The target is a bacterial PIN domain-containing protein. The site combines an acidic cluster (Asp8, Glu49, Asp101) beside Trp100, a helical surface bearing Arg56 and Lys57, and two loops, Gly96 to Ser98 and Glu119 to Gln122, with Arg125 on a nearby strand.

Target sequence: MNGRSFVDTNVLVYTDDHDSPEKRRRALEVVSQCRRKRNGVVSTQVLQEYFVTTTRKLGVVAEVARRKTEIFGRLQLVTPGLDDILGAIDLHRLHGLSFWDALVVRSALVSGCSRLFSEDLQDGRRFERLEVVNPFAR

The binder is a nanobody, starting from this sequence: EVQLVESGGGLVQPGGSLRLSCAASGFTESHYHMSWVRQAPGKGLEWIGRISHDGVTTYNPSLQSLVTISRDNSKNTLYLQMNSLRAEDTATYYCARSEKAFSDFDYWGQGTTVTVSS

Computed backbone of the complex, before any changes:
């Protein structure tokens, strides 16, 4: 059964964005659903980007950001290896994605996700069986 | 050599429209996230919006009714369409490149100046 959902960094960042209350509310709903259904996936890349972005751009204090990183890390956690880096390079070259977005797509594919929650890719775009869902488009 | 060159600025009447261009060289701009940023005289930088490498646009909520970001991949060029201009839109407008939506900009253009006369 393939019901796993990969959560991109921008969705996690929106959970702390008090200047975007509607997107914050939807991002919290996505994360809550992923936790309740036990089908959410993140990668170490996503967690690293989350911490840097929220402390640097949103002013979240490091202690709070660290605690949220720990909580998000209790989702299924993927750790990219060399093959994933090479696969991301291939996606970057073939599909015109930035390398970092390509690594997100690669991590979602190798972890067996059917959905990728992200604002930065076109809603409905498919990579093999992976479908991009932009939770902020509706 | 990576370069971003903005053009299309100038003097415009209130209520007018203007399209700015950002010509990219040394890289394929549709492989990156591209933003427009402006700086009014004596003010800080104001982010206008972004177009992702996948073509998804995101705008500063306070400006989204006034602006549209687009690209022409065949010309490796980014555009900013501005409508219903007011004196407060007087600024230097920059385009900038990033690897991820929220990451720092690694390259900036020199800017093009828009003056809206009152």
């Amino acid at each position: 059964m393939n019901g796993r959902s990969f959560v991109d960094t921008n969705v996690l960042v929106y959970t702390d964005d008090h200047d975007s209350p509607e997107k914050r509310r939807r991002a919290l709903e996505v994360v809550s659903q992923c936790r309740r259904k036990r089908n959410g996936v993140v990668s170490t890349q996503v967690l690293q980007e989350y911490f840097v972005t929220t402390t640097r751009k949103l002013g979240v204090v490091a202690e709070v950001a660290r605690r949220k990183t720990e909580i998000f890390g209790r989702l299924q956690l993927v750790t990219p290896g060399l093959d994933d880096i090479l696969g991301a390079i291939d996606l970057h070259r073939l599909h015109g994605l930035s390398f970092w977005d390509a690594l997100v797509v690669r991590s979602a594919l190798v972890s067996g996700c059917s959905r990728l929650f992200s604002e930065d890719l076109q809603d409905g775009r498919r990579f093999e069986r992976l479908e991009v869902v932009n939770p902020f488009a509706r | 050599e990576v370069q971003l060159v903005e053009s299309g600025g100038g003097l415009v009447q209130p209520g007018g429209s203007l399209r700015l261009s950002c010509a990219a060289s040394g890289f394929t701009e549709s492989h990156y996230h591209m933003s427009w940023v402006r700086q009014a005289p004596g003010k800080g930088l104001e982010w206008i919006g972004r177009i992702s490498h996948d073509g998804v646009t995101t705008y500063n909520p306070s400006l989204q009714s006034l602006v549209t970001i687009s690209r022409d991949n065949s010309k490796n060029t980014l555009y900013l369409q501005m409508n219903s201009l007011r004196a407060e839109d007087t600024a230097t407008y920059y385009c900038a490149r990033s690897e991820k939506a929220f990451s720092d900009f690694d390259y900036w253009g020199q800017g093009t100046t828009v003056t809206v006369s009152s």

All structures and binding effects described here come from computation rather than measurement. Residues are numbered sequentially along each chain, not by an antibody scheme. Each candidate is made from, and compared with, the current lead, initially the starting design.

Binder Val56 in CDR2 rests against target Asp120, Leu121 and Gln122, while Asp104 in CDR3 forms salt bridges with target Arg56 and Lys57. What is the expected effect of V56Y+D104A on binding?

Prediction: It is expected to diminish binding greatly, so the lead stands. No reliable pose emerges. Alanine cannot form salt bridges and tyrosine may crowd the target loop, but their effects cannot be separated.

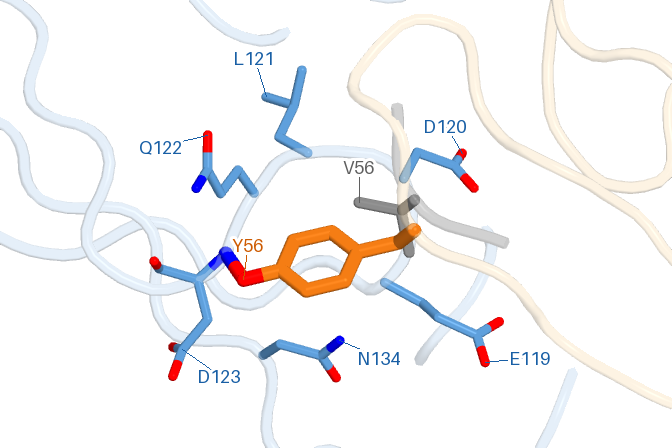
V56Y is shown near target Asp120, Leu121 and Gln122, with the old side chain gray, the new one orange and target residues blue. The close-ups each come from a single predicted structure, whose polar contacts are dashed; only those that persist from model to model count as bonds in the text.

Binder Asp54 in CDR2 pairs with target Arg125, hydrogen-bonds with Gln122 and contacts Leu121. Would the D54T candidate be predicted to bind less well than the current lead?

Prediction: Yes, far less well, and it is dropped. Its placement on the target is uncertain. Threonine is neutral and branched, so it probably cannot reproduce aspartate's charge pairing or fit.

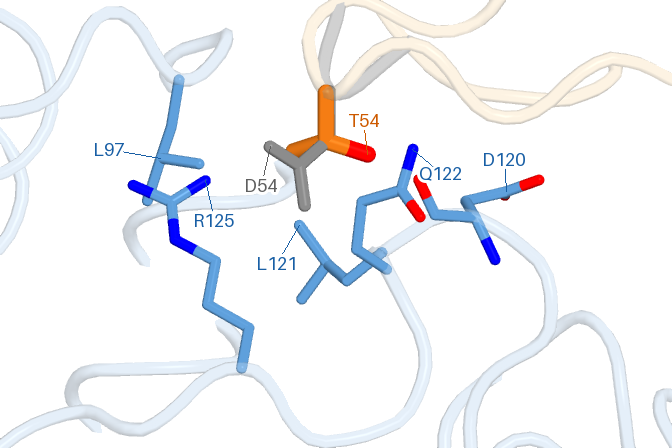
D54T is laid onto the earlier design's pose beside target Leu121, Gln122 and Arg125.

Binder Lys100 in CDR3 forms salt bridges with target Asp8, Glu49 and Asp101 and lies against Trp100. Would K100R change the predicted binding?

Prediction: Yes, it would bind more strongly, and K100R is carried forward. Arginine keeps those contacts, adds a hydrogen bond to target Thr9 and packs against Asp101. Its broad guanidinium group may suit this acidic cluster better than lysine's single amine, apparently outweighing losses elsewhere, including the bridge from binder Asp104 to target Lys57.

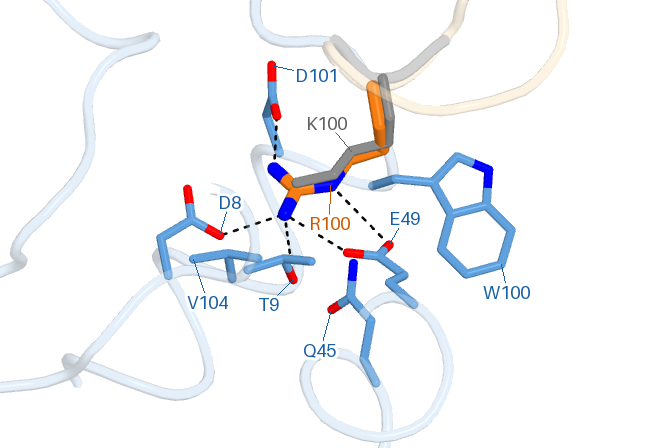
K100R is shown among target Asp8, Thr9, Glu49, Trp100 and Asp101.

In the current lead's CDR2, His53 contacts target Leu97 and hydrogen-bonds to Asp101, while Val56 rests on target Gln122. How is H53S+V56I expected to affect binding?

Prediction: It is expected to enhance binding, and both mutations join the lead. Binder Ser53 keeps the Leu97 contact and Asp101 bond and adds a hydrogen bond to the target's Ser98 backbone. Ile56 spans target Asp120, Leu121 and Gln122. A compact hydroxyl, broader packing or both could be responsible.

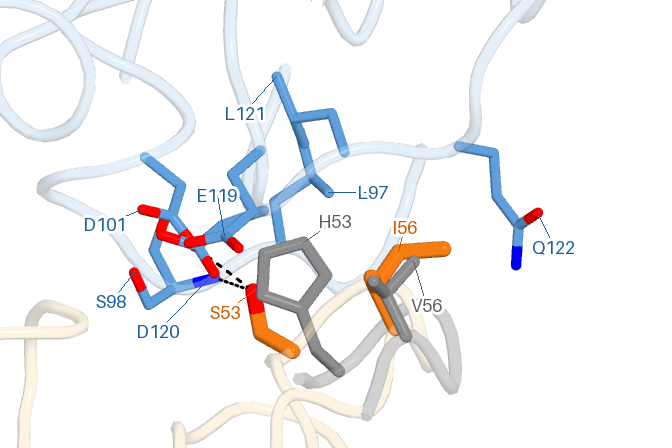
H53S+V56I is shown with target Leu97, Ser98, Asp101 and Glu119 to Gln122.

Binder Ile56 now lies across target Asp120, Leu121 and Gln122. Would I56G be predicted to bind less well than the current lead?

Prediction: Yes, much less well, so isoleucine stays. Glycine only grazes Gln122, and binder Arg50 and Ser52 lose their hold on target Asp120, although binder Arg100 gains a salt bridge to it. A side chain here probably both covers the target loop and steadies CDR2.

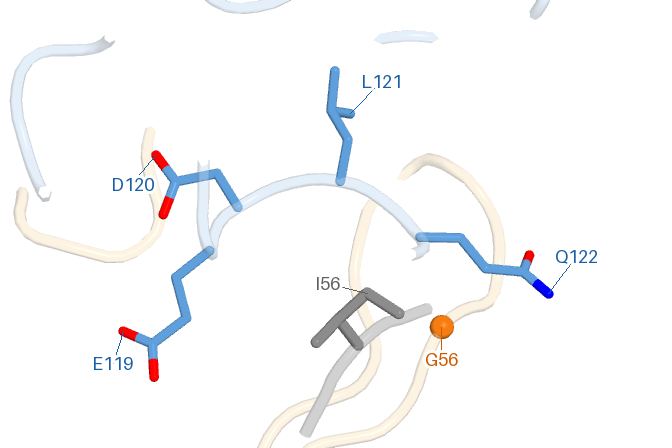
I56G is shown beside the target loop from Glu119 to Gln122.

Binder Ser30 in CDR1 brushes target Gly96, and Thr58 in CDR2 makes only slight contact with target Tyr14, Lys23, Glu119 and Asp120. Would S30D+T58E be expected to bind any differently from the current lead?

Prediction: Yes, far more weakly, and neither mutation is kept. Asp30 still just brushes Gly96, but Glu58 puts negative charge near target Glu119, and binder Arg50 loses its salt bridges to Glu119 and Asp120. Repulsion is a plausible cause, though T58E is not tested alone.

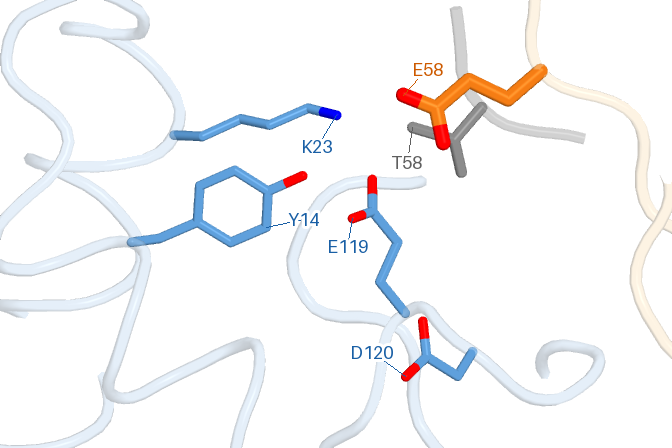
T58E is shown with target Tyr14, Lys23, Glu119 and Asp120.

Binder Glu29 in CDR1 makes no lasting contact with the target. In short, what is the expected effect of E29I?

Prediction: It is expected to have essentially no effect, and the lead is unchanged. Isoleucine also finds no steady partner, which probably explains why so different a side chain is tolerated. Binder Ser53 loses its packing against target Ser98 without evident cost.

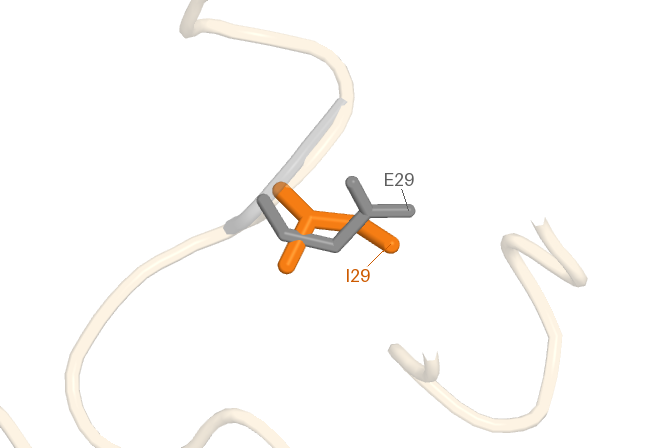
E29I is shown with no target residue close enough to draw.

Binder Ser53 hydrogen-bonds to target Ser98 and Asp101, while Asp54 engages target Leu97, Leu121, Gln122 and Arg125. Would S53T+D54N be predicted to bind less well than the current lead?

Prediction: Yes, far less well, and the pair is discarded. No dependable bound structure results. Although both mutations look conservative, asparagine removes the charge facing Arg125 and threonine adds a methyl group where space may be limited. Either could account for the decline.

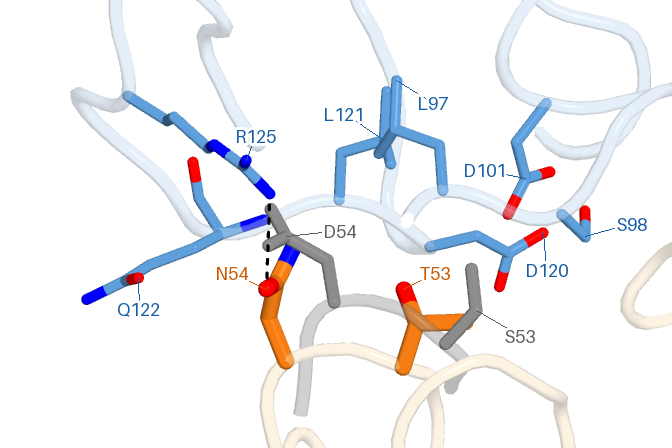
S53T+D54N is shown with target Leu97, Ser98, Asp101, Gln122 and Arg125.

Binder Ala101 in CDR3 only just reaches target Asp120. Would A101L alter the predicted binding?

Prediction: Yes, it would bind much more weakly, so alanine remains. The candidate cannot be placed with confidence, leaving no contacts to explain the result. Leucine may be too large to fit between binder Arg100 and Phe102 without displacing them from the target.

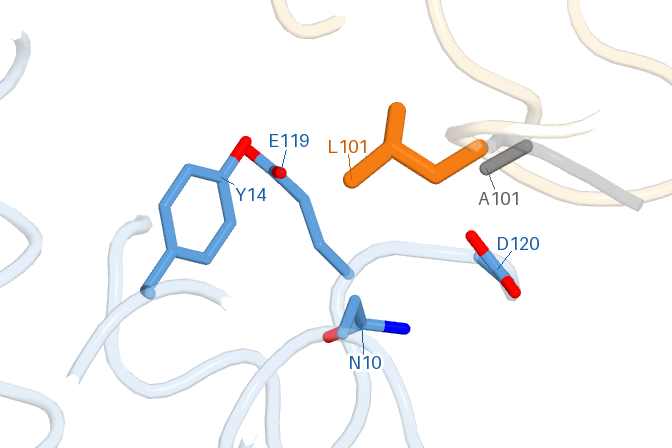
A101L is shown near target Asn10, Tyr14, Glu119 and Asp120.

Binder Arg100 engages the target's acidic cluster, Thr9 and Trp100, and the backbone of Ser103, also in CDR3, hydrogen-bonds to target Lys57. What is R100L+S103Y expected to do to binding?

Prediction: It is expected to diminish binding sharply, and the lead holds. The pose is unresolved. Leucine offers the acidic cluster neither charge nor side-chain hydrogen bonds, a likely penalty, though tyrosine's bulk may also contribute.

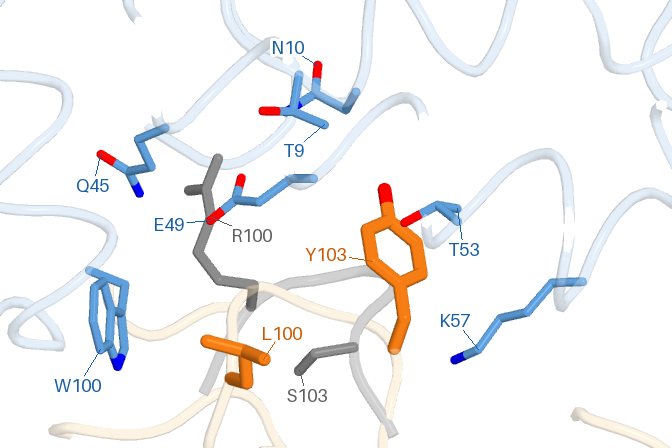
R100L+S103Y is laid onto the earlier design's pose near target Thr9, Glu49, Lys57 and Trp100.

Binder Ser53 nestles against target Leu97 and Ser98, bonding to the Ser98 backbone and to Asp101. Would S53Y be predicted to bind less well than the current lead?

Prediction: Yes, by a wide margin, so serine is retained. No trustworthy pose is found. Histidine fits here in earlier leads, so a ring is not excluded, but the longer tyrosine probably exceeds the available space.

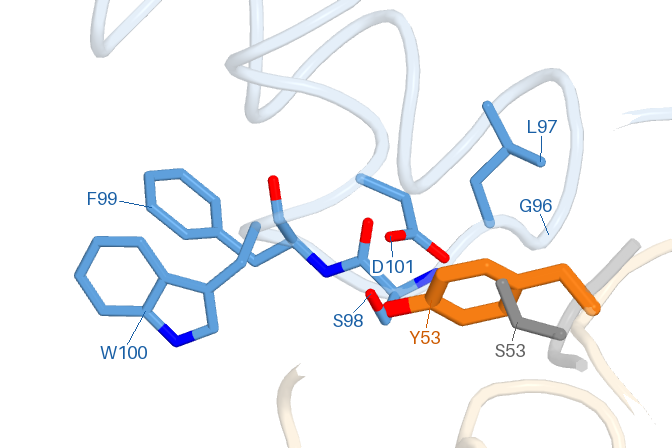
S53Y is laid onto the earlier design's pose beside target Gly96 to Asp101.

Binder Asp54 touches target Leu97 and Leu121, pairs with Arg125 and exchanges hydrogen bonds with Gln122. Would D54E be expected to bind any differently?

Prediction: Yes, far more weakly, and aspartate stays. Glutamate preserves the salt bridge and the bond to the Gln122 backbone, but its own backbone no longer bonds to Gln122. Neighboring binder Ser53 also loses its contacts with target Leu97 and Ser98. The extra methylene seems to shift CDR2, suggesting that length matters even when charge is conserved.

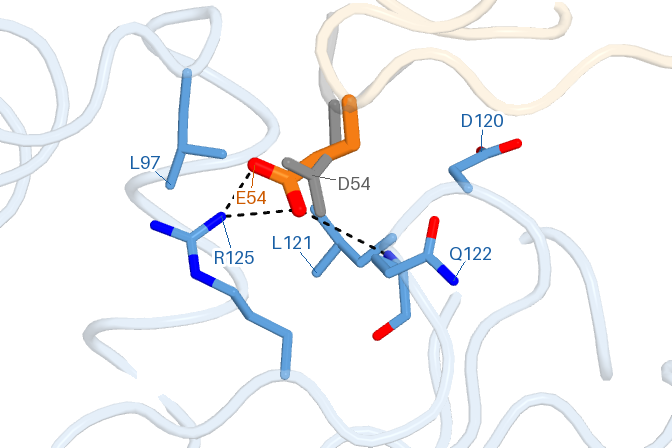
D54E is shown with target Leu97, Leu121, Gln122 and Arg125.

In CDR3, binder Glu99 leans on target Trp100 and bonds through its backbone to Ser98, while binder Asp104 pairs with target Arg56 and Lys57. What effect on binding is expected from E99I+D104Y?

Prediction: A large loss is expected, and the candidate is set aside. Its binding geometry is uncertain. As in V56Y+D104A, removing the acid that faces these basic residues may be costly, but again a second mutation prevents a firm attribution.

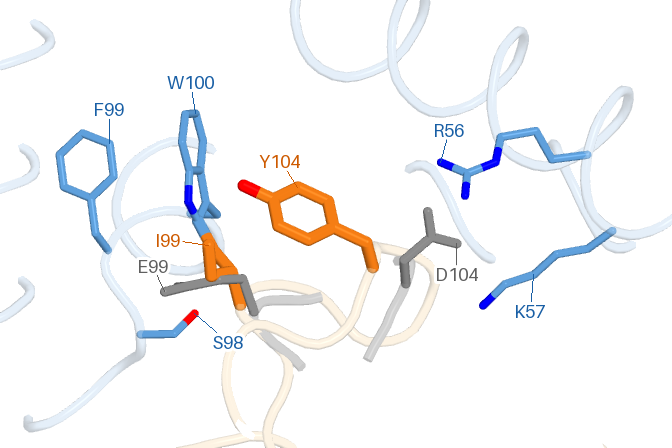
E99I+D104Y is shown with target Arg56, Lys57, Ser98 and Trp100.

Binder Asp54 holds target Gln122 and Arg125, whereas Thr58 skims target Tyr14, Lys23, Glu119 and Asp120. Would D54Y+T58R be predicted to bind less well than the current lead?

Prediction: Yes, much less well, and neither mutation is adopted. No convincing complex is modelled. Arginine might complement the nearby target acids, but any benefit is hidden. Replacing Asp54 is the likelier problem, given the results for D54T and D54E.

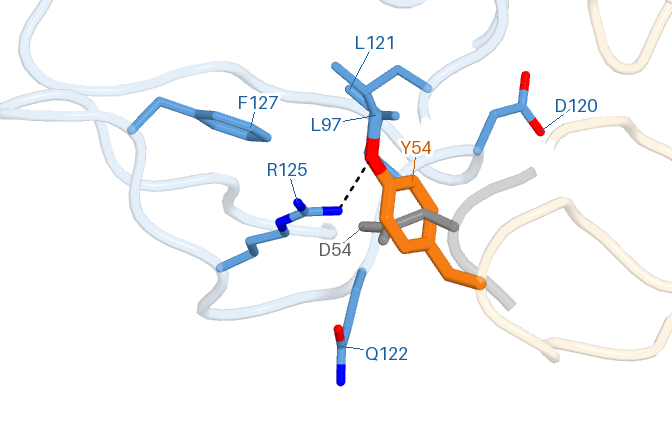
D54Y is shown near target Leu97, Leu121, Gln122, Arg125 and Phe127.

Binder His33 in CDR1 hydrogen-bonds to target Asp101 and packs against it and Asp120. Binder Ile56 covers target Asp120 to Gln122. Would H33Y+I56V be expected to bind any differently from the current lead?

Prediction: Yes, far more strongly, and this candidate becomes the lead. Tyr33 and the restored Val56 keep the same partners. The backbone of binder Gly55 gains a hydrogen bond to target Gln122, while binder His31 loses its backbone bond to Ser98 and Arg100 its packing against Glu49. These contacts do not readily explain so large a gain. Tyrosine may fill the space between the aspartates better, but neither mutation is isolated.

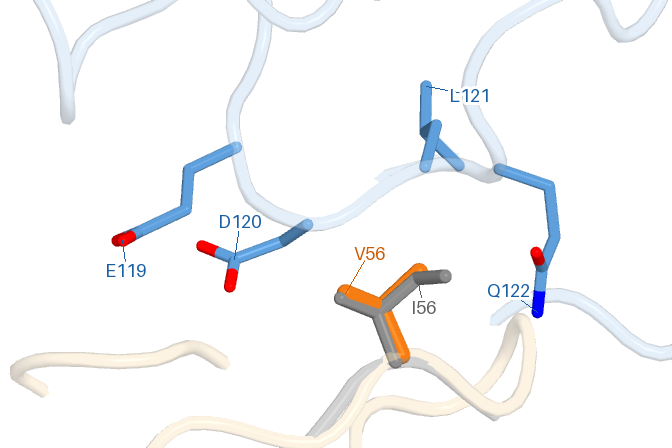
I56V is shown beside target Glu119, Asp120, Leu121 and Gln122.

Binder Val56 sits against target Asp120, Leu121 and Gln122. What is the expected effect of V56K on binding?

Prediction: It is expected to diminish binding greatly, so valine is kept. Lysine touches the same residues. Binder Ser52 stops packing against target Asp120, while binder Tyr33 gains a bond to that residue's backbone. The contacts explain little, but partly burying a long, charged side chain may cost more than burying a compact hydrophobic one.

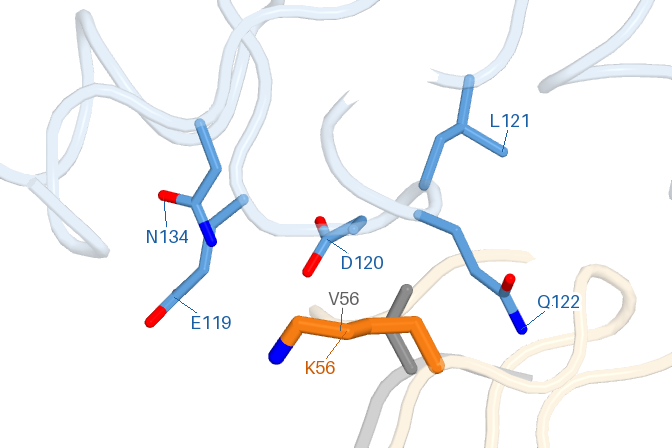
V56K is shown with target Glu119 to Gln122 and Asn134.

The best design overall is the H33Y+I56V candidate, which differs from the start by H33Y+H53S+K100R, position 56 having returned to valine. It is predicted to bind far better than the starting design, with a confidently modelled interface.

Final sequence: EVQLVESGGGLVQPGGSLRLSCAASGFTESHYYMSWVRQAPGKGLEWIGRISSDGVTTYNPSLQSLVTISRDNSKNTLYLQMNSLRAEDTATYYCARSERAFSDFDYWGQGTTVTVSS

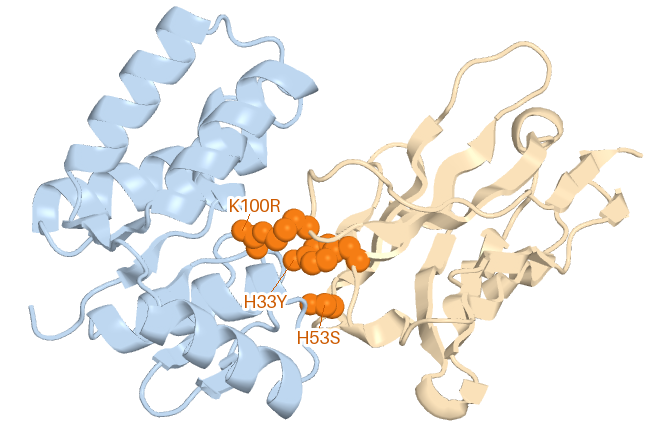
The whole final complex is shown with the target pale blue, the binder pale orange and side chains that differ from the start as orange spheres.

Against this target, the predictions favor complementary charges: binder Arg100 in the target's cluster of Asp8, Glu49 and Asp101, and binder Asp54 against target Arg125, where even glutamate is a poor substitute. The modelled interface also pairs binder Arg50 with target Glu119 and Asp120, and binder Asp104 with target Arg56 and Lys57. Binder Glu99 rests on target Trp100, and binder Phe102 on target Asn10, Val13 and Thr53, though none of these four positions is tested alone.

Around those anchors, the predictions favor a small polar serine at binder position 53 and tyrosine at 33, both introduced in paired mutations, along with a branched hydrophobic side chain at 56 and a small one at 101. They disfavor replacing Asp54, tyrosine at 53, leucine at 101, and glycine or lysine at 56. With less certainty, they also argue against removing the charge at 100 or 104, or placing an acid at 58 beside target Glu119.